Designing a nanobody against a cyclophilin-like protein

The target is a cyclophilin-like domain-containing protein from an unclassified Thalassolituus, and the sequence shown may be a single domain of it.

Target: MTVNKDILRGNQMTVPVIIEVGAIEIPAILNDTVTAAAFAEQLPFTVRVSRYEHDYCGSADDLPCDTSQLRDGWSNGDIGYGAGYFSILFSGEDESAVYKDMMIIGHVDEAYLERIAKLDASLTVTVRRT

Starting nanobody: QVQLQESGGGLVQAGSSLRLACAATGSSIDRYDLGWYRQAPGKQRGMVAIIDFMGDTKYADSVKGRFTISRDNAKNTVYLQMNSLKPEDTATYYCHAEPGGPFRRSSGEADYWGQGTQVTVSS

Co-folded model of the target and the binder:
């Protein structure tokens, strides 16, 4: 079995994924955080989420976290994973700086943000590798 | 910003009931964990009841079975139903809100307290 040399030489970059919501497939990319790597190892991941003012959020088991990778606030499209929750943050970035120590594990294709904001109030979300 | 205003406190006899309300303005509470805390003179402020944004509750042992926290997100209000009141429940009761979800901690700007409402229970 041939090992990918880019991975072994520290070219451990982003992981493309698909977020499935019914018949809709939303492209996303997982980043290179410790939590994102652990999340990628458990794919496919299925969670029931509800819509709130700025995100879709549902309960999720804890994953390993490198606290040096936490950041304050979010950009619209960010995927959060921590404190017992999975979250897709679709709005509110300008007001988000007051929220500290966020684990951001990825980002959805921003072309889909308007569609995401109009989805049903409750969804079953499946995240899978491309 | 969220502003919280408590109401419903007062002077009552032991064994009576009271319902506290905490009305929020400025933002929706539906993504917030909400709580009631109380402080008697000379004591530290202590948790009474918490209801998270998903509706799960936690109570201090001293109030279990007597107090019920609830939330009405459509009215942007959190309540504390207090039954079988005892003199030891006498305190200033404070409403608290902080964002729920993937946050490990919130800043002071995202963490809100009301001014408090006095509950006095006479024997």
């Amino acid at each position: 079995m041939t090992v990918n040399k880019d991975i072994l030489r520290g070219n451990q970059m982003t992981v493309p994924v698909i977020i499935e919501v019914g018949a809709i497939e939303i492209p996303a990319i997982l980043n290179d955080t410790v939590t994102a790597a652990a999340f990628a190892e458990q794919l496919p991941f299925t969670v029931r989420v509800s819509r709130y003012e700025h995100d879709y959020c549902g309960s999720a088991d804890d994953l390993p976290c490198d606290t040096s990778q936490l950041r304050d606030g979010w950009s619209n499209g960010d995927i959060g994973y921590g404190a017992g929750y999975f979250s897709i943050l679709f709005s509110g970035e300008d007001e988000s700086a007051v929220y500290k120590d966020m684990m951001i594990i990825g980002h959805v294709d921003e072309a889909y943000l308007e569609r995401i904001a109009k989805l049903d109030a409750s969804l079953t979300v499946t995240v899978r590798r491309t | 910003q969220v502003q919280l205003q408590e109401s419903g406190g007062g002077l009552v006899q032991a064994g009576s009931s009271l319902r506290l309300a905490c009305a929020a303005t400025g933002s929706s509470i539906d993504r917030y964990d909400l709580g009631w805390y109380r402080q008697a003179p000379g004591k530290q402020r202590g948790m009474v009841a918490i209801i998270d944004f998903m509706g799960d509750t936690k109570y201090a042992d001293s109030v279990k079975g007597r107090f019920t926290i609830s939330r009405d997100n459509a009215k942007n209000t959190v309540y504390l139903q207090m039954n079988s009141l005892k003199p030891e429940d006498t305190a200033t009761y404070y409403c608290h809100a902080e964002p729920g979800g993937p946050f490990r901690r919130s800043s002071g700007e995202a963490d809100y307290w009301g001014q408090g409402t006095q509950v006095t229970v006479s024997s």

The site spans strands and loops of the target. At one end, the binder's CDR1 and CDR2 loops meet target Tyr52, Asp55, Cys57 and Tyr85. The binder's CDR3 covers target Ser87 and the stretch from Val98 to Met102. Residues are numbered sequentially along each chain, not by an antibody scheme.

Nothing here is measured: structures and binding outcomes alike are computer predictions. Each design is made from the best design so far and compared with it.

1. What happens with Phe53Glu/Pro102Asp? Binder Phe53, in CDR2, lies against target Tyr52, Cys57 and Tyr85, while binder Pro102, in CDR3, rests on target Ser87.

Result: Computed binding goes down sharply, and the starting design stays. The variant cannot be placed reliably on the target. Both changes put a negative charge where a nonpolar side chain sat, which is probably costly, though either could be responsible.

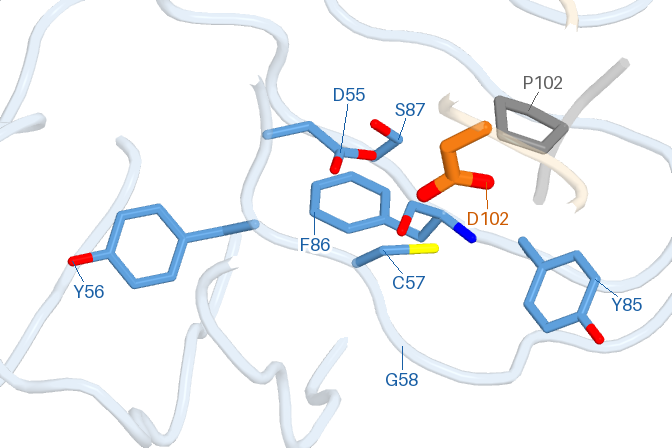
Pro102Asp laid onto the earlier pose, with the old side chain gray, the new one orange and target residues, including Tyr85 and Ser87, blue. These views use one predicted model apiece and draw its polar contacts as dashes; a bond that most other predictions lack is treated as absent in the text.

2. How does Arg31Phe/Arg104Thr fare? In CDR1, Arg31 forms a salt bridge with target Asp55 and leans on target Tyr52 and Cys57. In CDR3, Arg104 contacts target Cys65, Leu70 and Asp101.

Result: There is a large drop in computed binding, and neither change is kept. No dependable pose emerges. Phenylalanine cannot form the salt bridge and threonine lacks arginine's reach, so both changes may contribute.

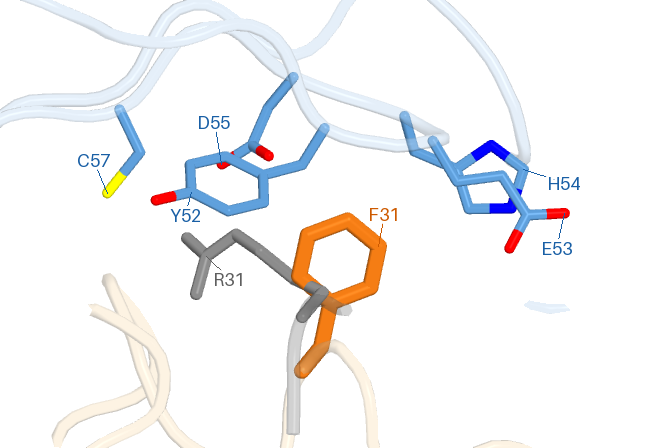
Arg31Phe with target Tyr52, Asp55 and Cys57.

3. What does Tyr32Val/Phe53Tyr do? Binder Tyr32, in CDR1, only grazes target Tyr99, whereas binder Phe53 sits against target Tyr52, Cys57 and Tyr85.

Result: Computed binding goes far down, so the pair is dropped. Without a trustworthy pose, contacts cannot explain the loss. The added hydroxyl at position 53 may fit poorly, or binder Tyr32 may help support the nanobody's own loops.

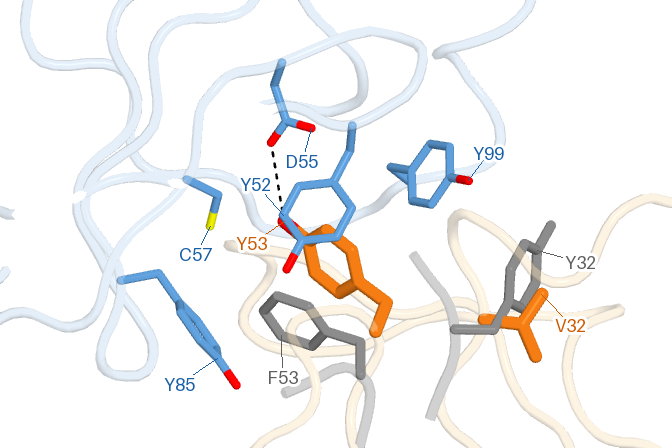
Tyr32Val/Phe53Tyr with target Tyr52, Cys57, Tyr85 and Tyr99.

4. What follows from Ser28Asp/Arg31Trp? Both lie in CDR1, where Ser28 brushes target Glu53, and Arg31 pairs with target Asp55 while touching target Tyr52 and Cys57.

Result: The starting design stays, because computed binding falls steeply and the pose becomes uncertain. Removing a positive charge and adding a negative one plausibly suits this acidic patch badly. Tryptophan's bulk could add to the problem.

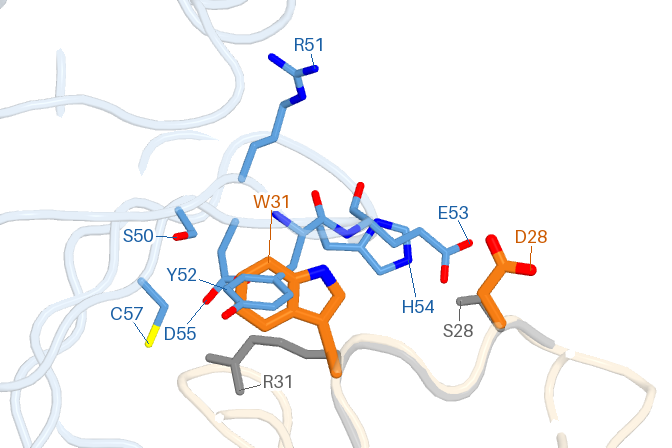
Ser28Asp/Arg31Trp laid onto the earlier pose, with target Tyr52, Glu53, Asp55 and Cys57.

5. What is the effect of Arg104Lys/Glu109Arg? In CDR3, Arg104 reaches target Cys65, Leu70 and Asp101, and Glu109 makes only slight contact with target Val98.

Result: Computed binding holds about level, and the changes are not adopted. Binder Lys104 merely skims target Tyr99 and Lys100, and Arg109 finds no lasting partner. Binder Arg105 loses its salt bridge to target Asp101, and binder Ser107 leaves target Lys100. Meanwhile, binder Pro102 gains contact with target Tyr85, and binder Phe103 with target Leu89. These gains and losses may cancel.

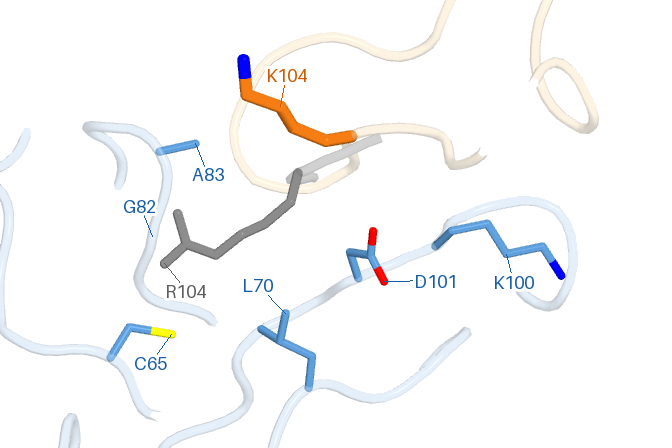
Arg104Lys with target Cys65, Leu70, Lys100 and Asp101.

6. How does Asp52Asn/Pro99Leu compare? Binder Asp52, in CDR2, hardly reaches target Tyr85. Binder Pro99, in CDR3, rests against target Tyr99.

Result: Computed binding goes up, making this the best design so far. Binder Asn52 now sits against target Tyr85, and Leu99 keeps the contact with target Tyr99. Target Tyr85 also gains hydrogen bonds from binder Asp33 and the backbone of binder Phe53. Binder Pro102 reaches target Gly80, although binder Arg105 and Ser107 give up some packing. A neutral amide may settle beside a tyrosine ring more easily than a charged group, and leucine may cover its partner better, but the effects cannot be separated.

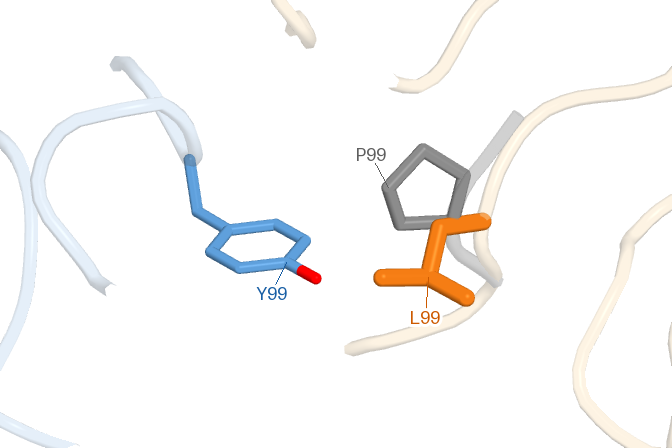
Pro99Leu with target Tyr99.

7. What does the charge reversal Arg105Glu do? Binder Arg105, in CDR3, forms a salt bridge with target Asp101 and lies against target Lys100, to which it is hydrogen-bonded backbone to backbone.

Result: Computed binding is essentially unchanged, and Arg105 stays. Glu105 puts a negative charge near target Asp101, and the backbone bond from binder Phe53 to target Tyr85 disappears. Since even this is tolerated, the salt bridge probably contributes little.

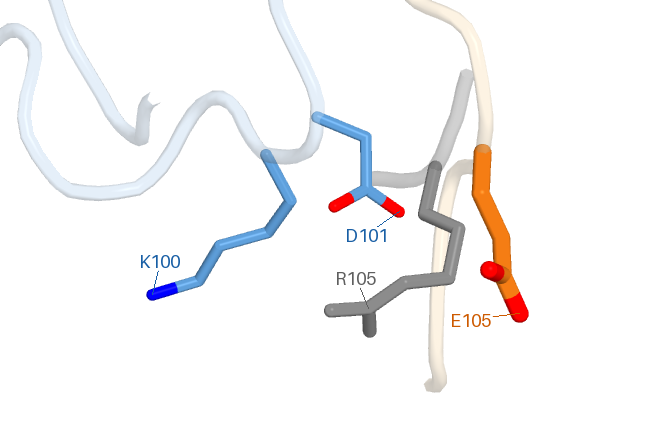
Arg105Glu with target Lys100 and Asp101.

8. What happens with Arg31Lys/Asn52Phe? Binder Arg31 touches target Tyr52 and Cys57 and pairs with Asp55, while binder Asn52 lies against target Tyr85.

Result: Computed binding goes down, and the pair is set aside. Lys31 keeps the salt bridge and the contact with target Tyr52 but loses Cys57, and Phe52 has no stable contact. The nanobody shifts, bringing its Asp30 against target Tyr52 and into a hydrogen bond with the backbone of Glu53, close to that residue's like charge. The hydrogen bonds from binder Asp33 and Phe53 to target Tyr85 are lost. A ring at position 52 may be too bulky for that arrangement, though lysine could share the blame.

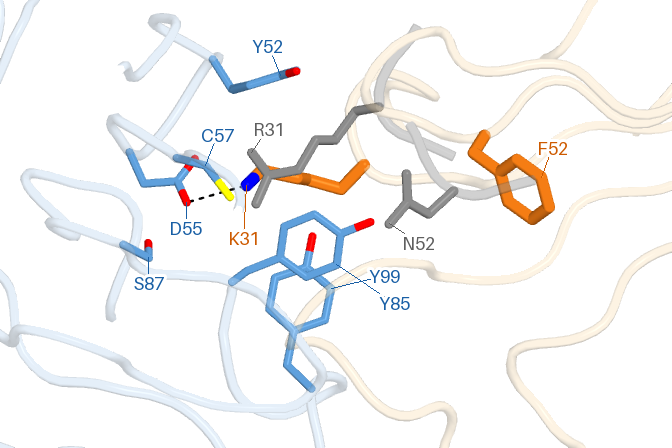
Arg31Lys/Asn52Phe with target Tyr52, Asp55, Cys57 and Tyr85.

9. How does Gly101Glu/Arg104Ile fare? Binder Gly101, in CDR3, lightly touches target Gly82, Ala83 and Tyr85. Binder Arg104 rests on target Asp101 and forms backbone hydrogen bonds with target Lys100 and Asp101.

Result: The pair lowers computed binding and is discarded. Glu101 only grazes target Tyr85, and Ile104 stays on target Asp101 without the backbone bonds. Binder Ser106 picks up target Lys100, but target Tyr85 loses its hydrogen bonds to binder Asp33 and Phe53 and its packing with Asn52. One possible reason is that a charged side chain at position 101 crowds that area.

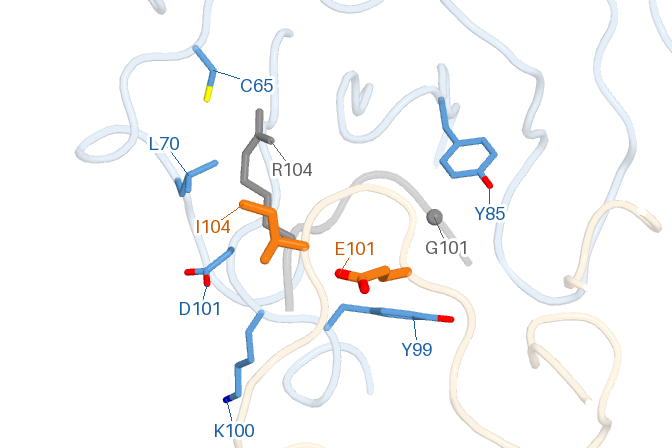
Gly101Glu/Arg104Ile with target Tyr85, Lys100 and Asp101.

10. What comes of Gly100Leu/Glu109Met? In CDR3, Gly100 just brushes target Tyr85, and Glu109 now has no consistent target contact.

Result: Computed binding drops a long way, and neither change is carried forward. There is no reliable pose to interpret. The loop may need glycine's small size or backbone freedom at position 100, although an effect of Met109 cannot be excluded.

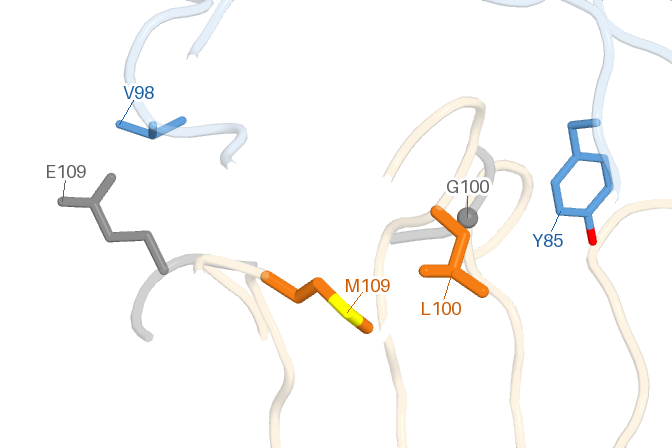
Gly100Leu/Glu109Met with target Tyr85 and Val98.

11. What is the effect of Phe103Trp/Arg105Gly? Binder Phe103, in CDR3, lies against target Tyr99 and Met102. Binder Arg105 pairs with target Asp101 and meets target Lys100 through packing and a backbone hydrogen bond.

Result: This becomes the best design so far, as computed binding goes up. Trp103 keeps the old contacts and also reaches target Trp74. Gly105 gives up the salt bridge but preserves the backbone bond, which needs no side chain. The larger ring probably fills this hydrophobic patch better, though glycine may also help the loop settle.

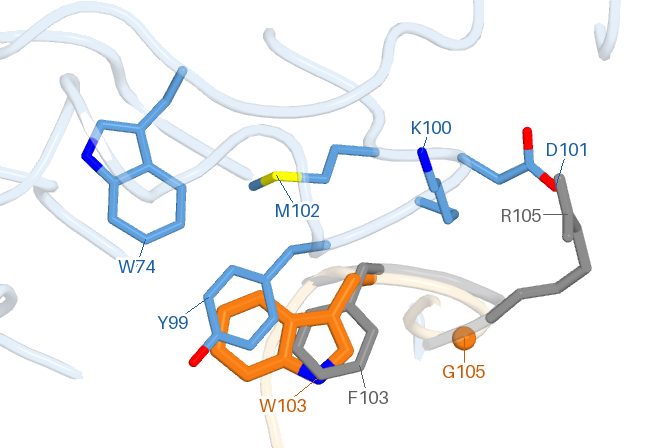
Phe103Trp/Arg105Gly with target Trp74, Tyr99, Lys100, Asp101 and Met102.

12. What does Asp56Thr/Gly101Asp do? Binder Asp56, in CDR2, makes faint contact with target Ser59, as binder Gly101 does with target Gly82, Ala83 and Tyr85.

Result: Computed binding goes down steeply, no convincing pose is found, and the pair is dropped. As in design 9, an acidic residue replaces Gly101, suggesting little tolerance there for bulk or charge. Losing Asp56 may matter as well.

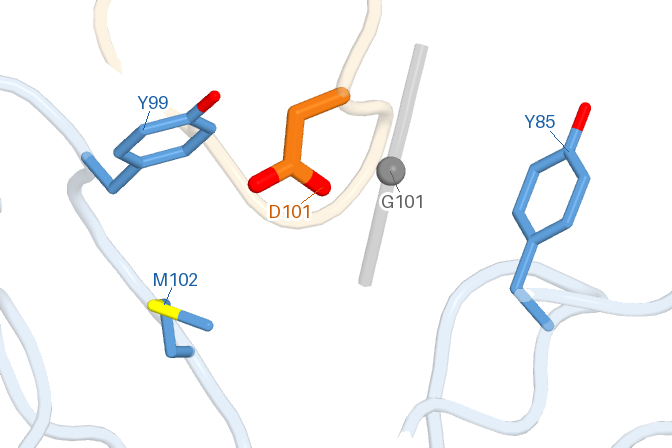
Gly101Asp with target Tyr85, Tyr99 and Met102.

13. What happens with Phe53Leu alone? Binder Phe53 contacts target Tyr52, Cys57 and Tyr85, and its backbone is hydrogen-bonded to that same Tyr85.

Result: Computed binding goes up by a large margin, and this is now the best design so far. Leu53 lets go of target Cys57 but retains the tyrosine contacts and the backbone bond. Target Ser59 gains a hydrogen bond from binder Asn52 and packing from binder Met54, while Met54 and binder Pro102 come off target Tyr85. A smaller side chain that is still nonpolar seems to let CDR2 seat more favorably.

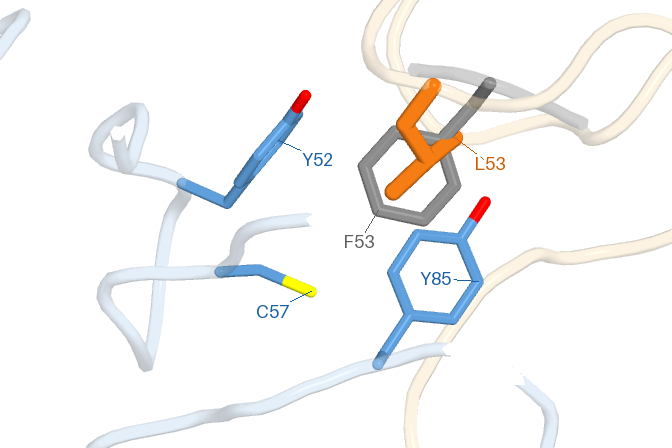
Phe53Leu with target Tyr52, Cys57 and Tyr85.

14. How does Asp56His alone compare? Binder Asp56 now forms a hydrogen bond with target Ser59.

Result: A large fall in computed binding leaves Asp56 in place. His56 loses the hydrogen bond and scarcely touches the serine. The compact carboxylate is likely a better partner for this hydroxyl, which would also fit the loss in design 12, where threonine occupies the position.

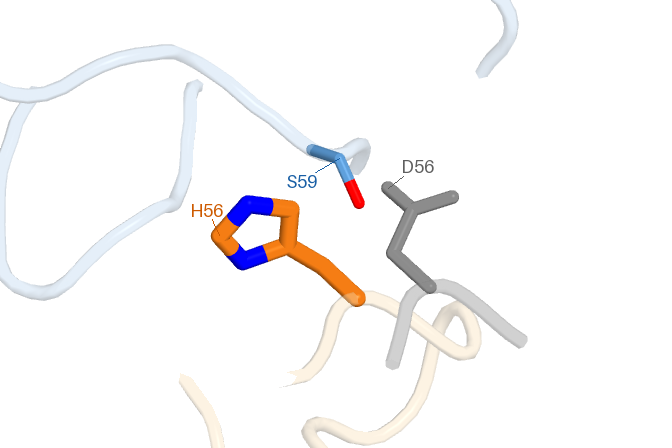
Asp56His with target Ser59.

15. What follows from Asn52Tyr/Arg104Ile? Binder Asn52 is hydrogen-bonded to target Ser59 and rests on target Tyr85. Binder Arg104 contacts target Leu70 and Asp101, with a backbone bond to target Lys100.

Result: Computed binding goes down, and neither change is kept. The new tyrosine loses the Ser59 bond and only skims target Tyr85, and binder Met54 also leaves Ser59. Ile104 touches target Asp101 and bonds to the backbones of target Lys100 and Asp101, but no longer reaches Leu70. Designs 8 and 9 give reason to suspect both a ring at position 52 and isoleucine at 104, without isolating either.

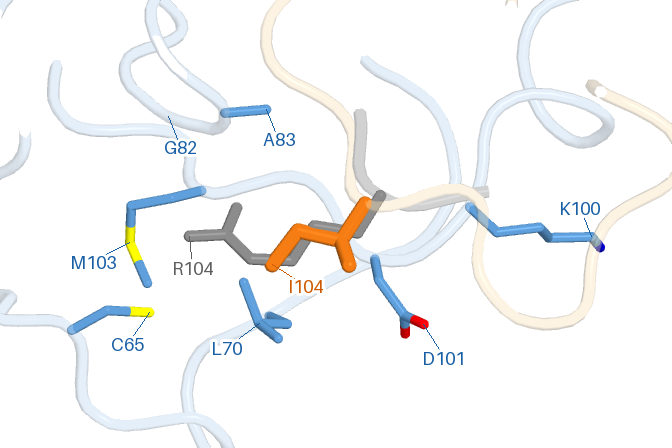
Arg104Ile with target Leu70, Lys100 and Asp101.

The best design overall is design 13, which carries Asp52Asn/Phe53Leu/Pro99Leu/Phe103Trp/Arg105Gly. Its computed binding is far above that of the start, and its interface is predicted with confidence.

Final nanobody: QVQLQESGGGLVQAGSSLRLACAATGSSIDRYDLGWYRQAPGKQRGMVAIINLMGDTKYADSVKGRFTISRDNAKNTVYLQMNSLKPEDTATYYCHAELGGPWRGSSGEADYWGQGTQVTVSS

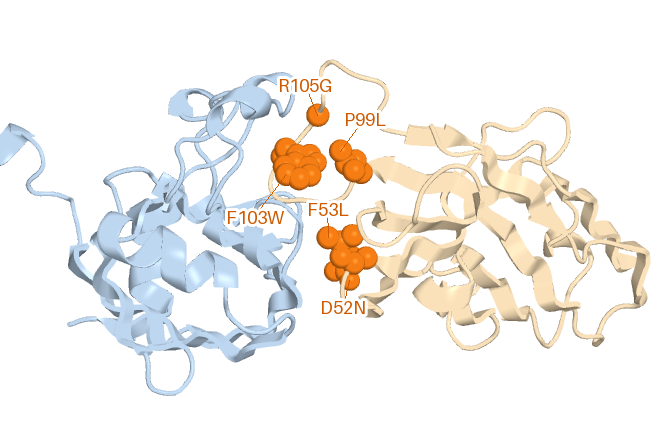
The final complex, with the target pale blue, the binder pale orange and side chains that differ from the start shown as orange spheres.

The predictions favor a compact CDR2 fitted against target Tyr52, Ser59 and Tyr85. Single changes give the clearest evidence: leucine is preferred to phenylalanine at binder position 53, and aspartate to histidine at 56. Small polar side chains supply hydrogen bonds, from binder Asn52 and Asp56 to target Ser59 and from binder Asp33 to target Tyr85. Binder Met54 packs alongside, and binder Arg31 pairs with target Asp55.

In CDR3, the favored design sets nonpolar Leu99 on target Tyr99, Pro102 on target Gly80 and Ser87, and the large aromatic Trp103 among target Trp74, Tyr99 and Met102. The long side chain of binder Arg104 reaches target Leu70, and backbone hydrogen bonds tie the loop to target Val98 and Lys100. A positive charge at binder position 105 appears unnecessary.

On the less certain evidence of paired changes, the predictions favor a binder that avoids aromatic rings at positions 31 and 52, acidic residues at 53, 101 and 102, tyrosine at 53, and short branched side chains at 104. They also favor keeping binder Gly100 and Gly101, even though these make little direct contact with the target.